# A helical minibinder against a lipoyl-binding domain

The site posed a problem of mixed chemistry. Its loops and short stretches of strand set methionine, leucine and isoleucine side chains among glutamates and polar groups, so a binder had to cover greasy surface without stranding the charges next to it. The target was a lipoyl-binding domain-containing protein from Afipia felis, possibly a single domain of it, and the binder had 75 residues. All structures and binding outcomes here were computed, not measured.

Target sequence: MTDLIVQPDLWITRMLPEGIIEKWLVADGATVASDDPVVDLRIENQLRRLKSPSPGRLTIYARPNSIVEPGTVIGRVDAP

Starting binder sequence: SEVERLMARFRAAGSPEEADALMRELLRRAVGPEQDRVYALLRAFYAENEEAFARPEILDMFQEGYREVFREIHQ

Computed backbone of the complex, before any changes:
Amino acid sequence: MTDLIVQPDLWITRMLPEGIIEKWLVADGATVASDDPVVDLRIENQLRRLKSPSPGRLTIYARPNSIVEPGTVIGRVDAP
Amino acid sequence: SEVERLMARFRAAGSPEEADALMRELLRRAVGPEQDRVYALLRAFYAENEEAFARPEILDMFQEGYREVFREIHQ
């Protein structure tokens, strides 16, 4: 099991600590490979694309348009 | 335009409290075509004032102000 975490280094400025789930690129429960693109985030009004950290089945926690902060766990990938 | 005037005042802010108030005003006007410009200004202001933002009380004030307005405009 590997958490999908919104990394703090996605922000350029510390004073603007909010982001938004723009859209998921795969369905909840989808099988993904390591480095498959899985979600677009909107951070400091810039698109940031996250990739799966491992192969397995993705479980999505954070719905589209929900607000995220540095360190938010937005899903997990369970090994086959 | 009003966003241009606010940007000028924001860059000229003489105190953290004034800058915070102007940031909040800028964010409320960032809906629509000026949004990219507003965020670029805010990133530049942070970069120009990194020593001030190293102080936790200053950083906390701006983070709270941003969080409040950001959540207001994004619900």

Binder helices 3 and 5 supplied most of the starting interface, meeting the target from Ile12 to Ile20 and at Glu44, Asn45, Ile67 and Glu69. Each trial mutated the incumbent, meaning the best design up to that point, and was compared with it.

## Around the target's Met15 and Asn45

Trial 1 made F62H in helix 5, where binder Phe62 packed on target Met15. With this mutation, predicted binding went down. The variant had no reliable pose from which to read contacts, but a polar imidazole was probably a poorer partner for methionine than a phenyl ring.

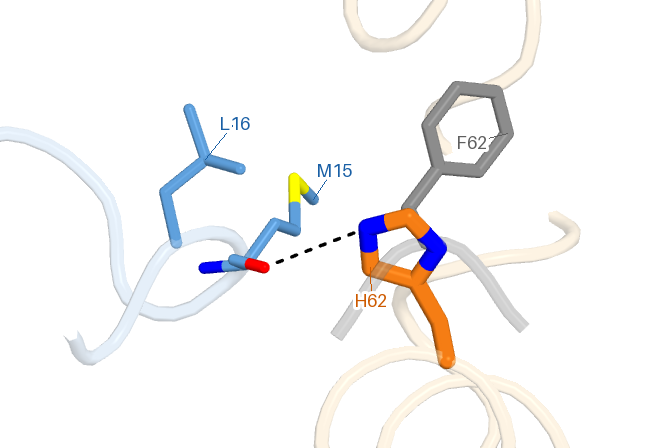
F62H near target Met15 and Leu16, with the old side chain in gray, the new one in orange and target residues in blue. The close-ups each come from a single predicted structure, whose polar contacts are dashed; the discussion ignores those that don't recur across predictions.

Trial 2 made Q35R in helix 3, where binder Gln35 rested against target Asn45. Predicted affinity fell, and the complex could not be modelled with confidence. A longer, charged side chain may have fitted this neutral polar contact poorly.

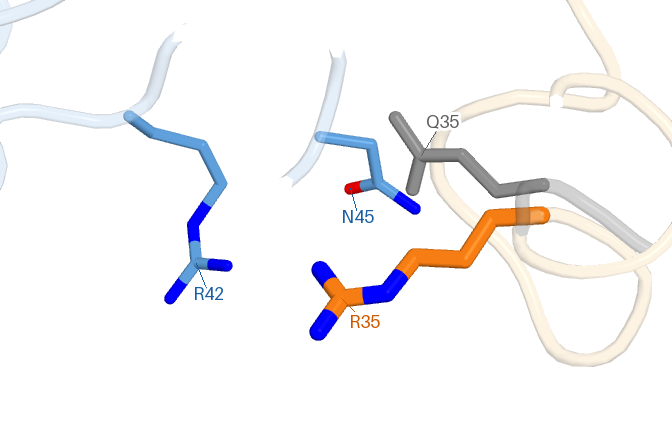
Q35R with target Arg42 and Asn45.

Trial 3 made L42F in helix 3, where binder Leu42 packed on target Met15 and Leu16. The mutation made it a better predicted binder than the incumbent and was carried forward. Phe42 touched the same residues, so the gain plausibly came from a larger ring covering the hydrophobic patch more fully.

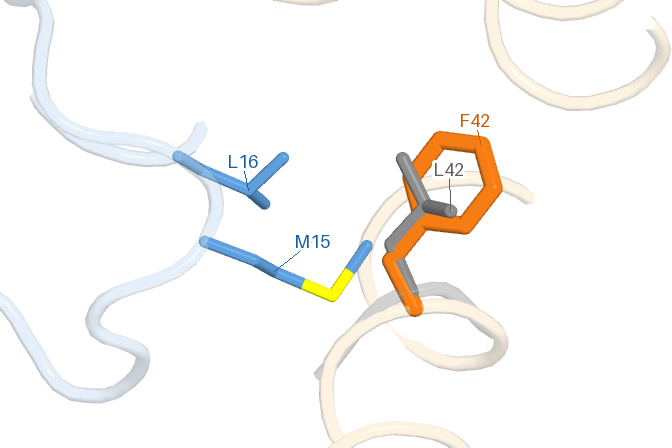
L42F with target Met15 and Leu16.

Trial 4 made Y39N in helix 3, where binder Tyr39 lay against target Leu16, Glu44 and Asn45. With Asn39 in place, predicted binding was far weaker than for the incumbent, and no dependable pose emerged. Asparagine probably lacked the broad surface that let tyrosine span hydrophobic and polar neighbors.

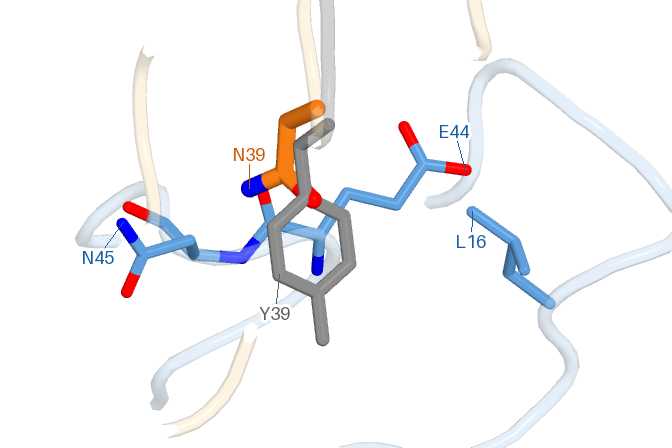
Y39N overlaid on the incumbent's pose, with target Leu16, Glu44 and Asn45.

Trial 5 made F45N in helix 3, where binder Phe45 packed on target Met15. The change helped predicted binding greatly and joined L42F in the incumbent. The new asparagine only grazed Met15. Binder Arg43 gained packing on target Thr13, and binder Arg71 on target Glu18, while binder Gln35 lost its packing on target Asn45 and binder Arg67 its salt bridge to Glu18. These mixed shifts did not explain so large a gain.

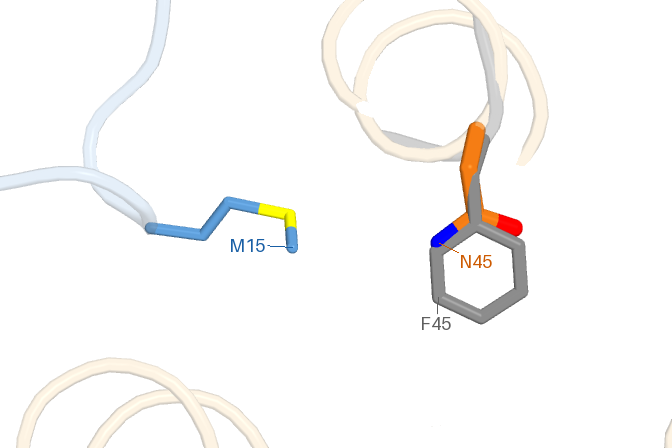
F45N with target Met15.

## The face over the target's Glu18

Trial 6 combined R67Q and R71D in helix 5. Binder Arg67 packed on target Pro17 and Glu18 and formed a salt bridge with Glu69; binder Arg71 packed on target Glu18 and Ile67 and paired with both glutamates. Predicted affinity dropped steeply, leaving no trustworthy pose. Removing both positive charges and adding a negative one probably turned attraction into repulsion, though the mutations' separate shares were unknown.

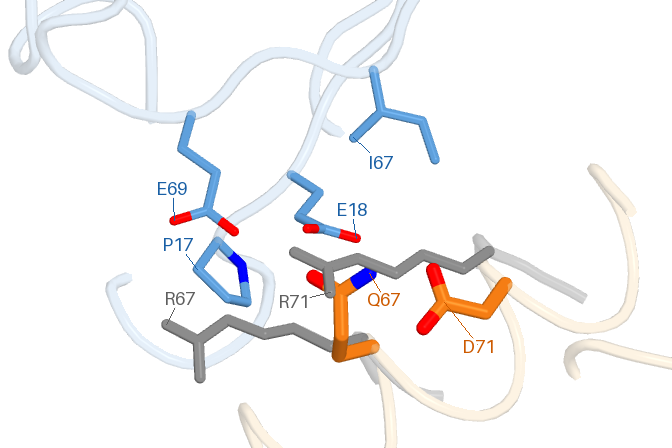
R67Q and R71D overlaid on the incumbent's pose, with target Pro17, Glu18, Ile67 and Glu69.

Trial 7 combined Y66L and F70N in the same helix. Binder Tyr66 covered target Leu16, Pro17 and Glu18, and binder Phe70 covered target Glu18, Gly19, Ile20 and Ile67. Predicted binding went down a long way. Leu66 kept the tyrosine's partners, whereas Asn70 traded the ring's packing for a hydrogen bond to Glu18. Binder Arg43, Arg67 and Arg71 also lost packing on target Thr13, Pro17 and Glu18, respectively. An exposed hydrogen bond was probably poor compensation for lost aromatic surface, but either mutation could have contributed.

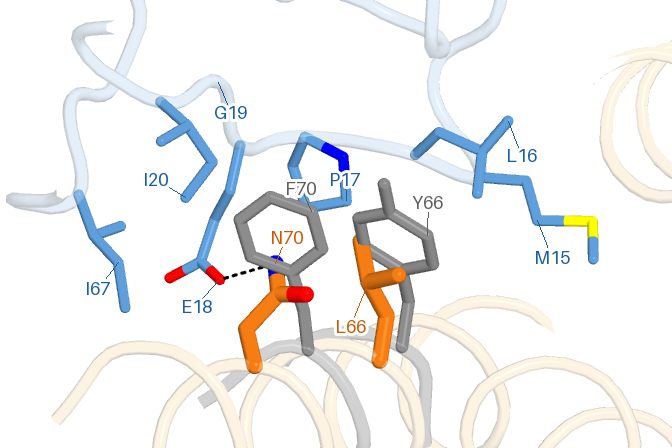
Y66L and F70N with target Met15 through Ile20 and Ile67.

## The rim of the target's Met15 patch

Trial 8 combined N45F and E64R. Binder Asn45 only brushed target Met15, and binder Glu64, in helix 5, had no lasting target contact. Predicted affinity rose, and both mutations were kept, so the incumbent now differed from the start by L42F and E64R. The restored Phe45 packed on Met15, and binder Met23 and Phe42 gained contact with it while binder Gln63 lost contact. Arg64 had no steady partner on the target.

This design differed from that of trial 3 only by E64R and ranked above it by way of trial 5, which pointed indirectly to a benefit from arginine. Contacts did not explain that benefit; longer-range attraction to the target's glutamates was one possibility.

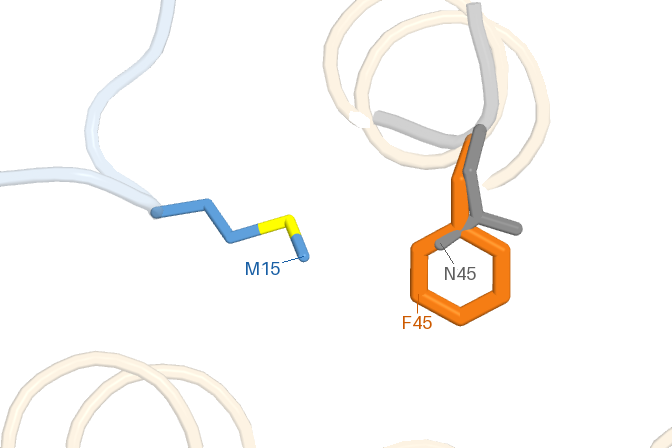
N45F with target Met15.

## The target's Ile20 strand and Asn45 loop

Trial 9 made F70Y, where binder Phe70 lay across target Glu18, Gly19, Ile20 and Ile67. The mutation made it a far poorer predicted binder than the incumbent, with no convincing pose. Only a hydroxyl had been added, which suggested a snug site with little tolerance for extra length or polarity.

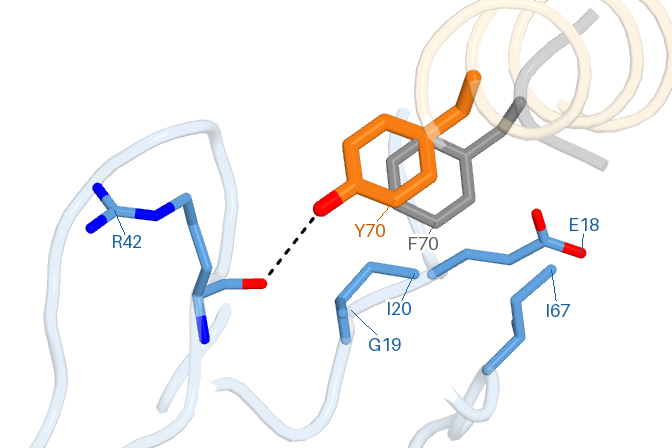
F70Y with target Glu18, Gly19, Ile20, Arg42 and Ile67.

Trial 10 made Y39K, replacing the binder ring that spanned target Leu16, Glu44 and Asn45. With Lys39 in place, predicted binding was much weaker than for the incumbent, and the pose was uncertain. Lysine might in principle have paired with Glu44, but like asparagine it offered no flat packing surface.

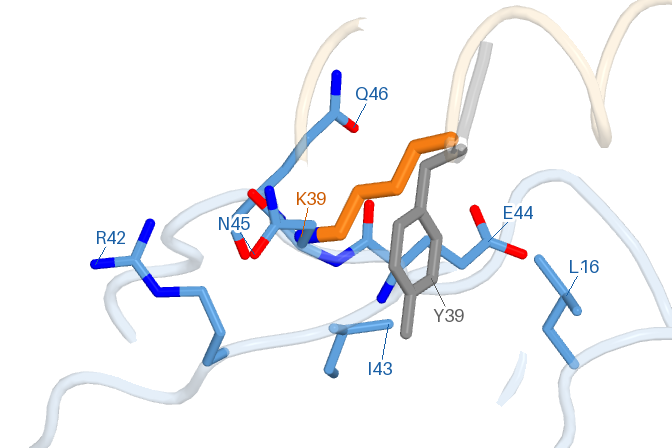
Y39K overlaid on the incumbent's pose, with target Leu16 and Arg42 through Gln46.

Trial 11 combined Y46F and F70L. Binder Tyr46, in helix 3, packed on target Thr13, Arg14 and Met15, and binder Phe70 on target Glu18 to Ile20 and Ile67. The pair hurt predicted binding severely and gave no reliable pose. One mutation removed a hydroxyl and the other an aromatic ring, and this trial could not separate their effects.

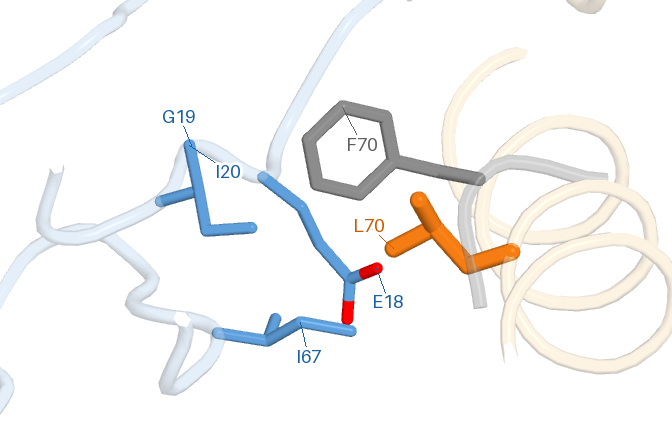
F70L overlaid on the incumbent's pose, with target Glu18, Gly19, Ile20 and Ile67.

Trial 12 made D36R in helix 3, where binder Asp36 hydrogen-bonded to target Asn45. Predicted affinity fell sharply, and the binder could not be placed with confidence. Arginine's long, positive side chain probably could not replace a short hydrogen-bond acceptor facing the asparagine amide.

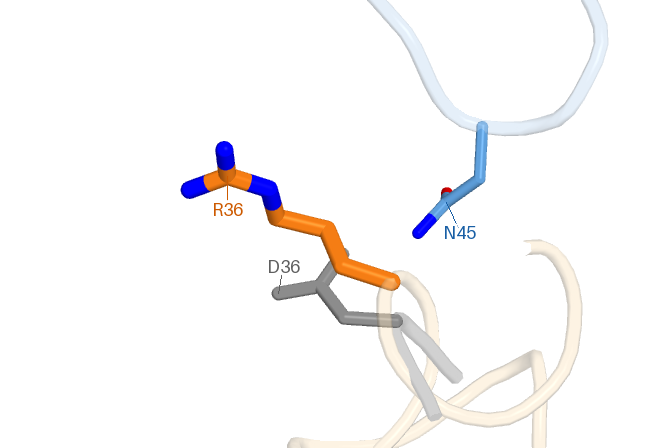
D36R overlaid on the incumbent's pose, with target Asn45.

Trial 13 combined Y39K and Q75F. Binder Tyr39 packed on target Leu16, Glu44 and Asn45, while the binder's terminal Gln75 had no steady contact. Predicted binding went far down, again without a dependable pose. Y39K alone had done likewise, so the terminal phenylalanine offered no evident rescue.

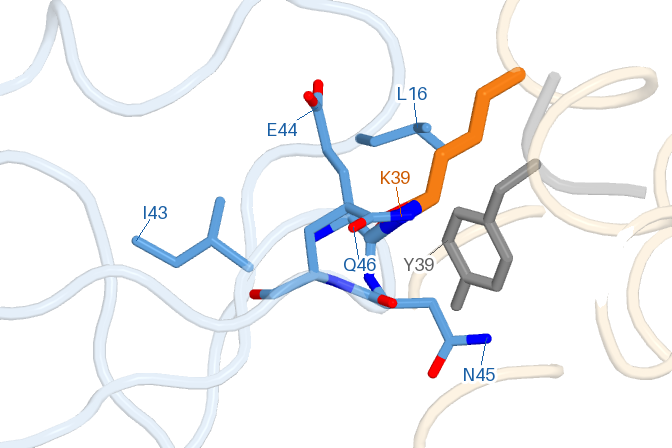
Y39K with target Leu16 and Ile43 through Gln46.

## The target's Arg14 loop and its flanks

Trial 14 made L59F in helix 5, where binder Leu59 packed on target Arg14. Predicted affinity was much lower. Phe59 reached Met15 as well as Arg14, binder Tyr46 gained target Leu16, and binder Arg43 and Arg67 formed salt bridges with target Glu44 and Glu18, respectively. However, binder Met23 and Phe42 lost Met15, and Arg43 lost target Thr13. The bulkier ring may have disturbed the packing around the methionine at a cost the new contacts could not repay.

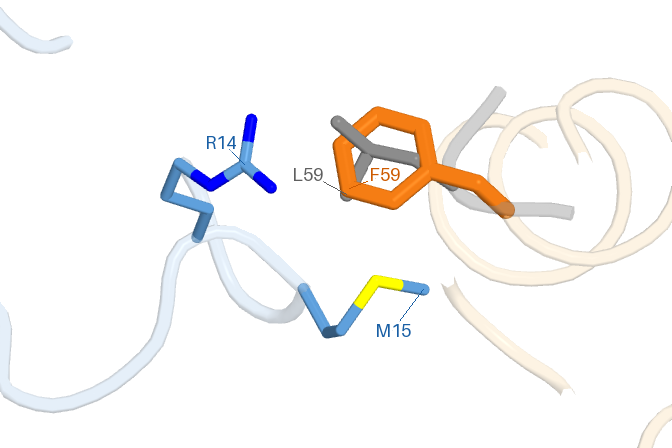
L59F with target Arg14 and Met15.

Trial 15 combined Q63F and F70L in helix 5. Binder Gln63 hydrogen-bonded to the backbone of target Arg14 and packed on Pro17; binder Phe70 covered target Glu18 to Ile20 and Ile67. The pair made it a much poorer predicted binder than the incumbent, with no credible pose. Phenylalanine's side chain could not supply that hydrogen bond, but the accompanying F70L prevented assigning the loss to it.

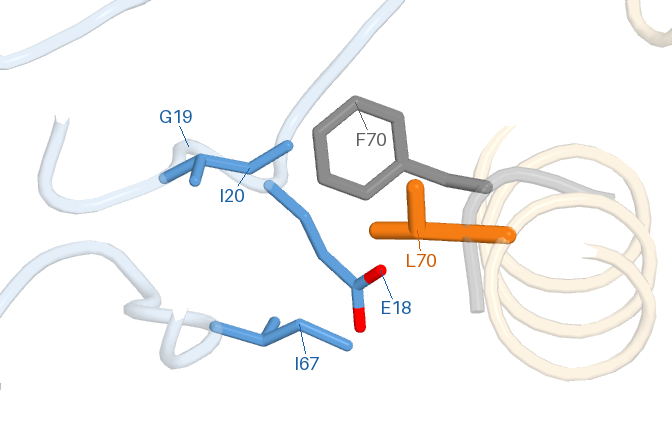
F70L with target Glu18, Gly19, Ile20 and Ile67.

Trial 16 made Y39R, where binder Tyr39 met target Leu16, Glu44 and Asn45. With Arg39 in place, predicted binding was far weaker than for the incumbent, and the pose was unresolved. Asparagine, lysine and arginine had now all fared badly here, suggesting that tyrosine's ring mattered more than a possible charge pair with Glu44.

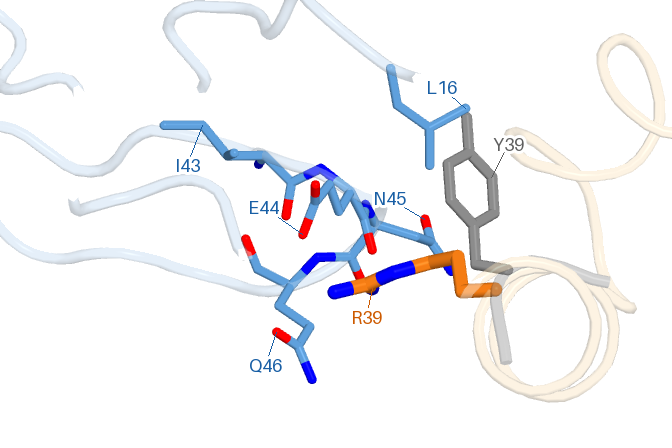
Y39R overlaid on the incumbent's pose, with target Leu16 and Ile43 through Gln46.

## The hydrophobic contacts at the target's Met15 and Ile20

Trial 17 combined F53M and Q75D. Binder Phe53, in helix 4, packed on target Met15, and binder Gln75 made no regular contact. The changes hurt predicted binding badly, and no trustworthy pose emerged. A flexible methionine may have enclosed Met15 less well, or the added negative charge may have been unwelcome near an acidic target surface; neither was tested alone.

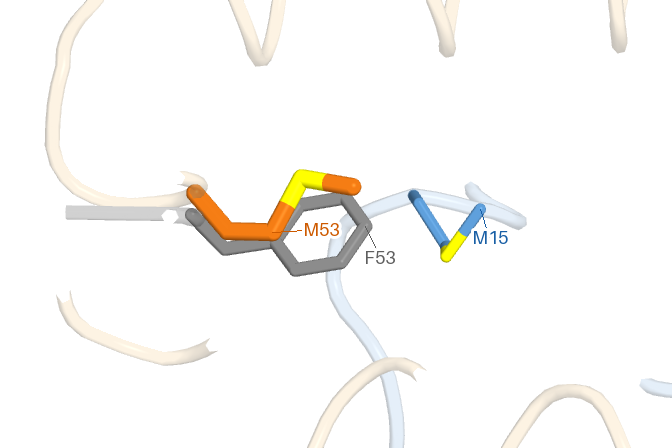
F53M with target Met15.

Trial 18 made F70L alone, replacing the binder ring over target Glu18, Gly19, Ile20 and Ile67. Predicted affinity dropped steeply, without a reliable pose. Hydrophobicity alone was apparently insufficient, perhaps because branched leucine could not lie flat over the glycine. This mutation could have accounted for the losses in trials 11 and 15, leaving Y46F and Q63F unjudged.

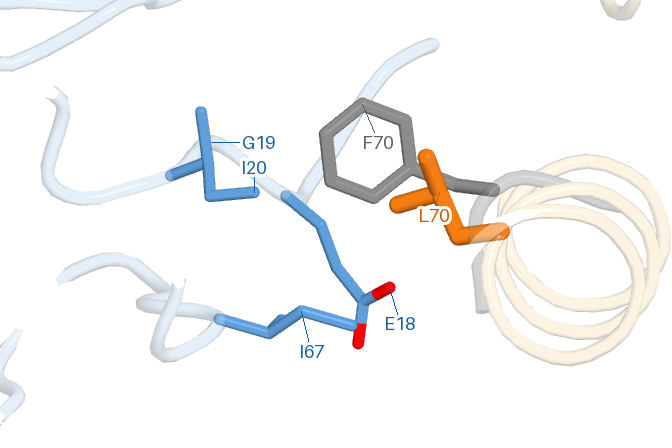
F70L overlaid on the incumbent's pose, with target Glu18, Gly19, Ile20 and Ile67.

Trial 19 combined Q35A and F62D. Binder Gln35 by now made only glancing contact with target Asn45, while binder Phe62 packed on target Met15. Predicted binding went down sharply, and the pose was uncertain. Aspartate beside methionine was the likelier cause, consistent with the loss from histidine at that position, though Q35A was never isolated.

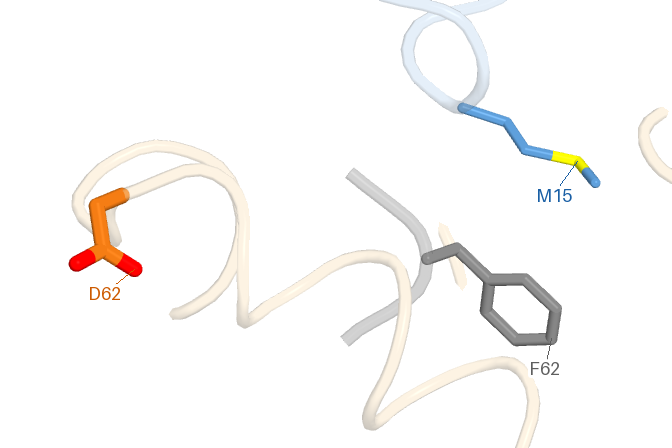
F62D overlaid on the incumbent's pose, with target Met15.

## What the target wanted

The best design came from trial 8 and carried L42F and E64R. It was predicted to bind far better than the start, with a confidently modelled interface.

Final binder sequence: SEVERLMARFRAAGSPEEADALMRELLRRAVGPEQDRVYALFRAFYAENEEAFARPEILDMFQRGYREVFREIHQ

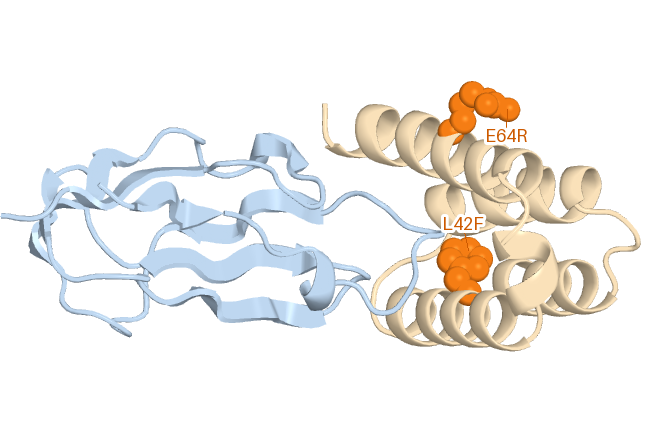
The final complex, with the target in pale blue, the binder in pale orange and side chains that differ from the start as orange spheres.

The predictions favored a hydrophobic enclosure for target Met15, built from binder Met23, Phe42, Phe45, Tyr46, Phe53 and Phe62. Phenylalanine was preferred to leucine at 42 and to histidine at 62, but leucine was preferred to phenylalanine at 59. Position 45 was more permissive, since both asparagine and phenylalanine appeared in improved designs.

On either side, the predictions favored Tyr39 over the target's Leu16, Glu44 and Asn45, and Phe70 over its Gly19, Ile20 and Ile67. Every replacement tried at either position gave a large predicted loss, even tyrosine at 70.

Among polar positions, they favored binder Asp36 as an acceptor for target Asn45, and binder Arg67 and Arg71, tested only together, facing target Glu18 and Glu69. Arg64 had indirect support. Binder Arg43 and Gln63 hydrogen-bonded to the target backbone, and Tyr66 covered target Leu16 to Glu18, but none was tested alone.

The changes to avoid, on these predictions, were arginine at binder positions 35 and 36, extra bulk at 59, a polar side chain at 62, loss of the arginine pair, and giving up the ring at 39 or 70 in the hope of a charge pair or hydrogen bond.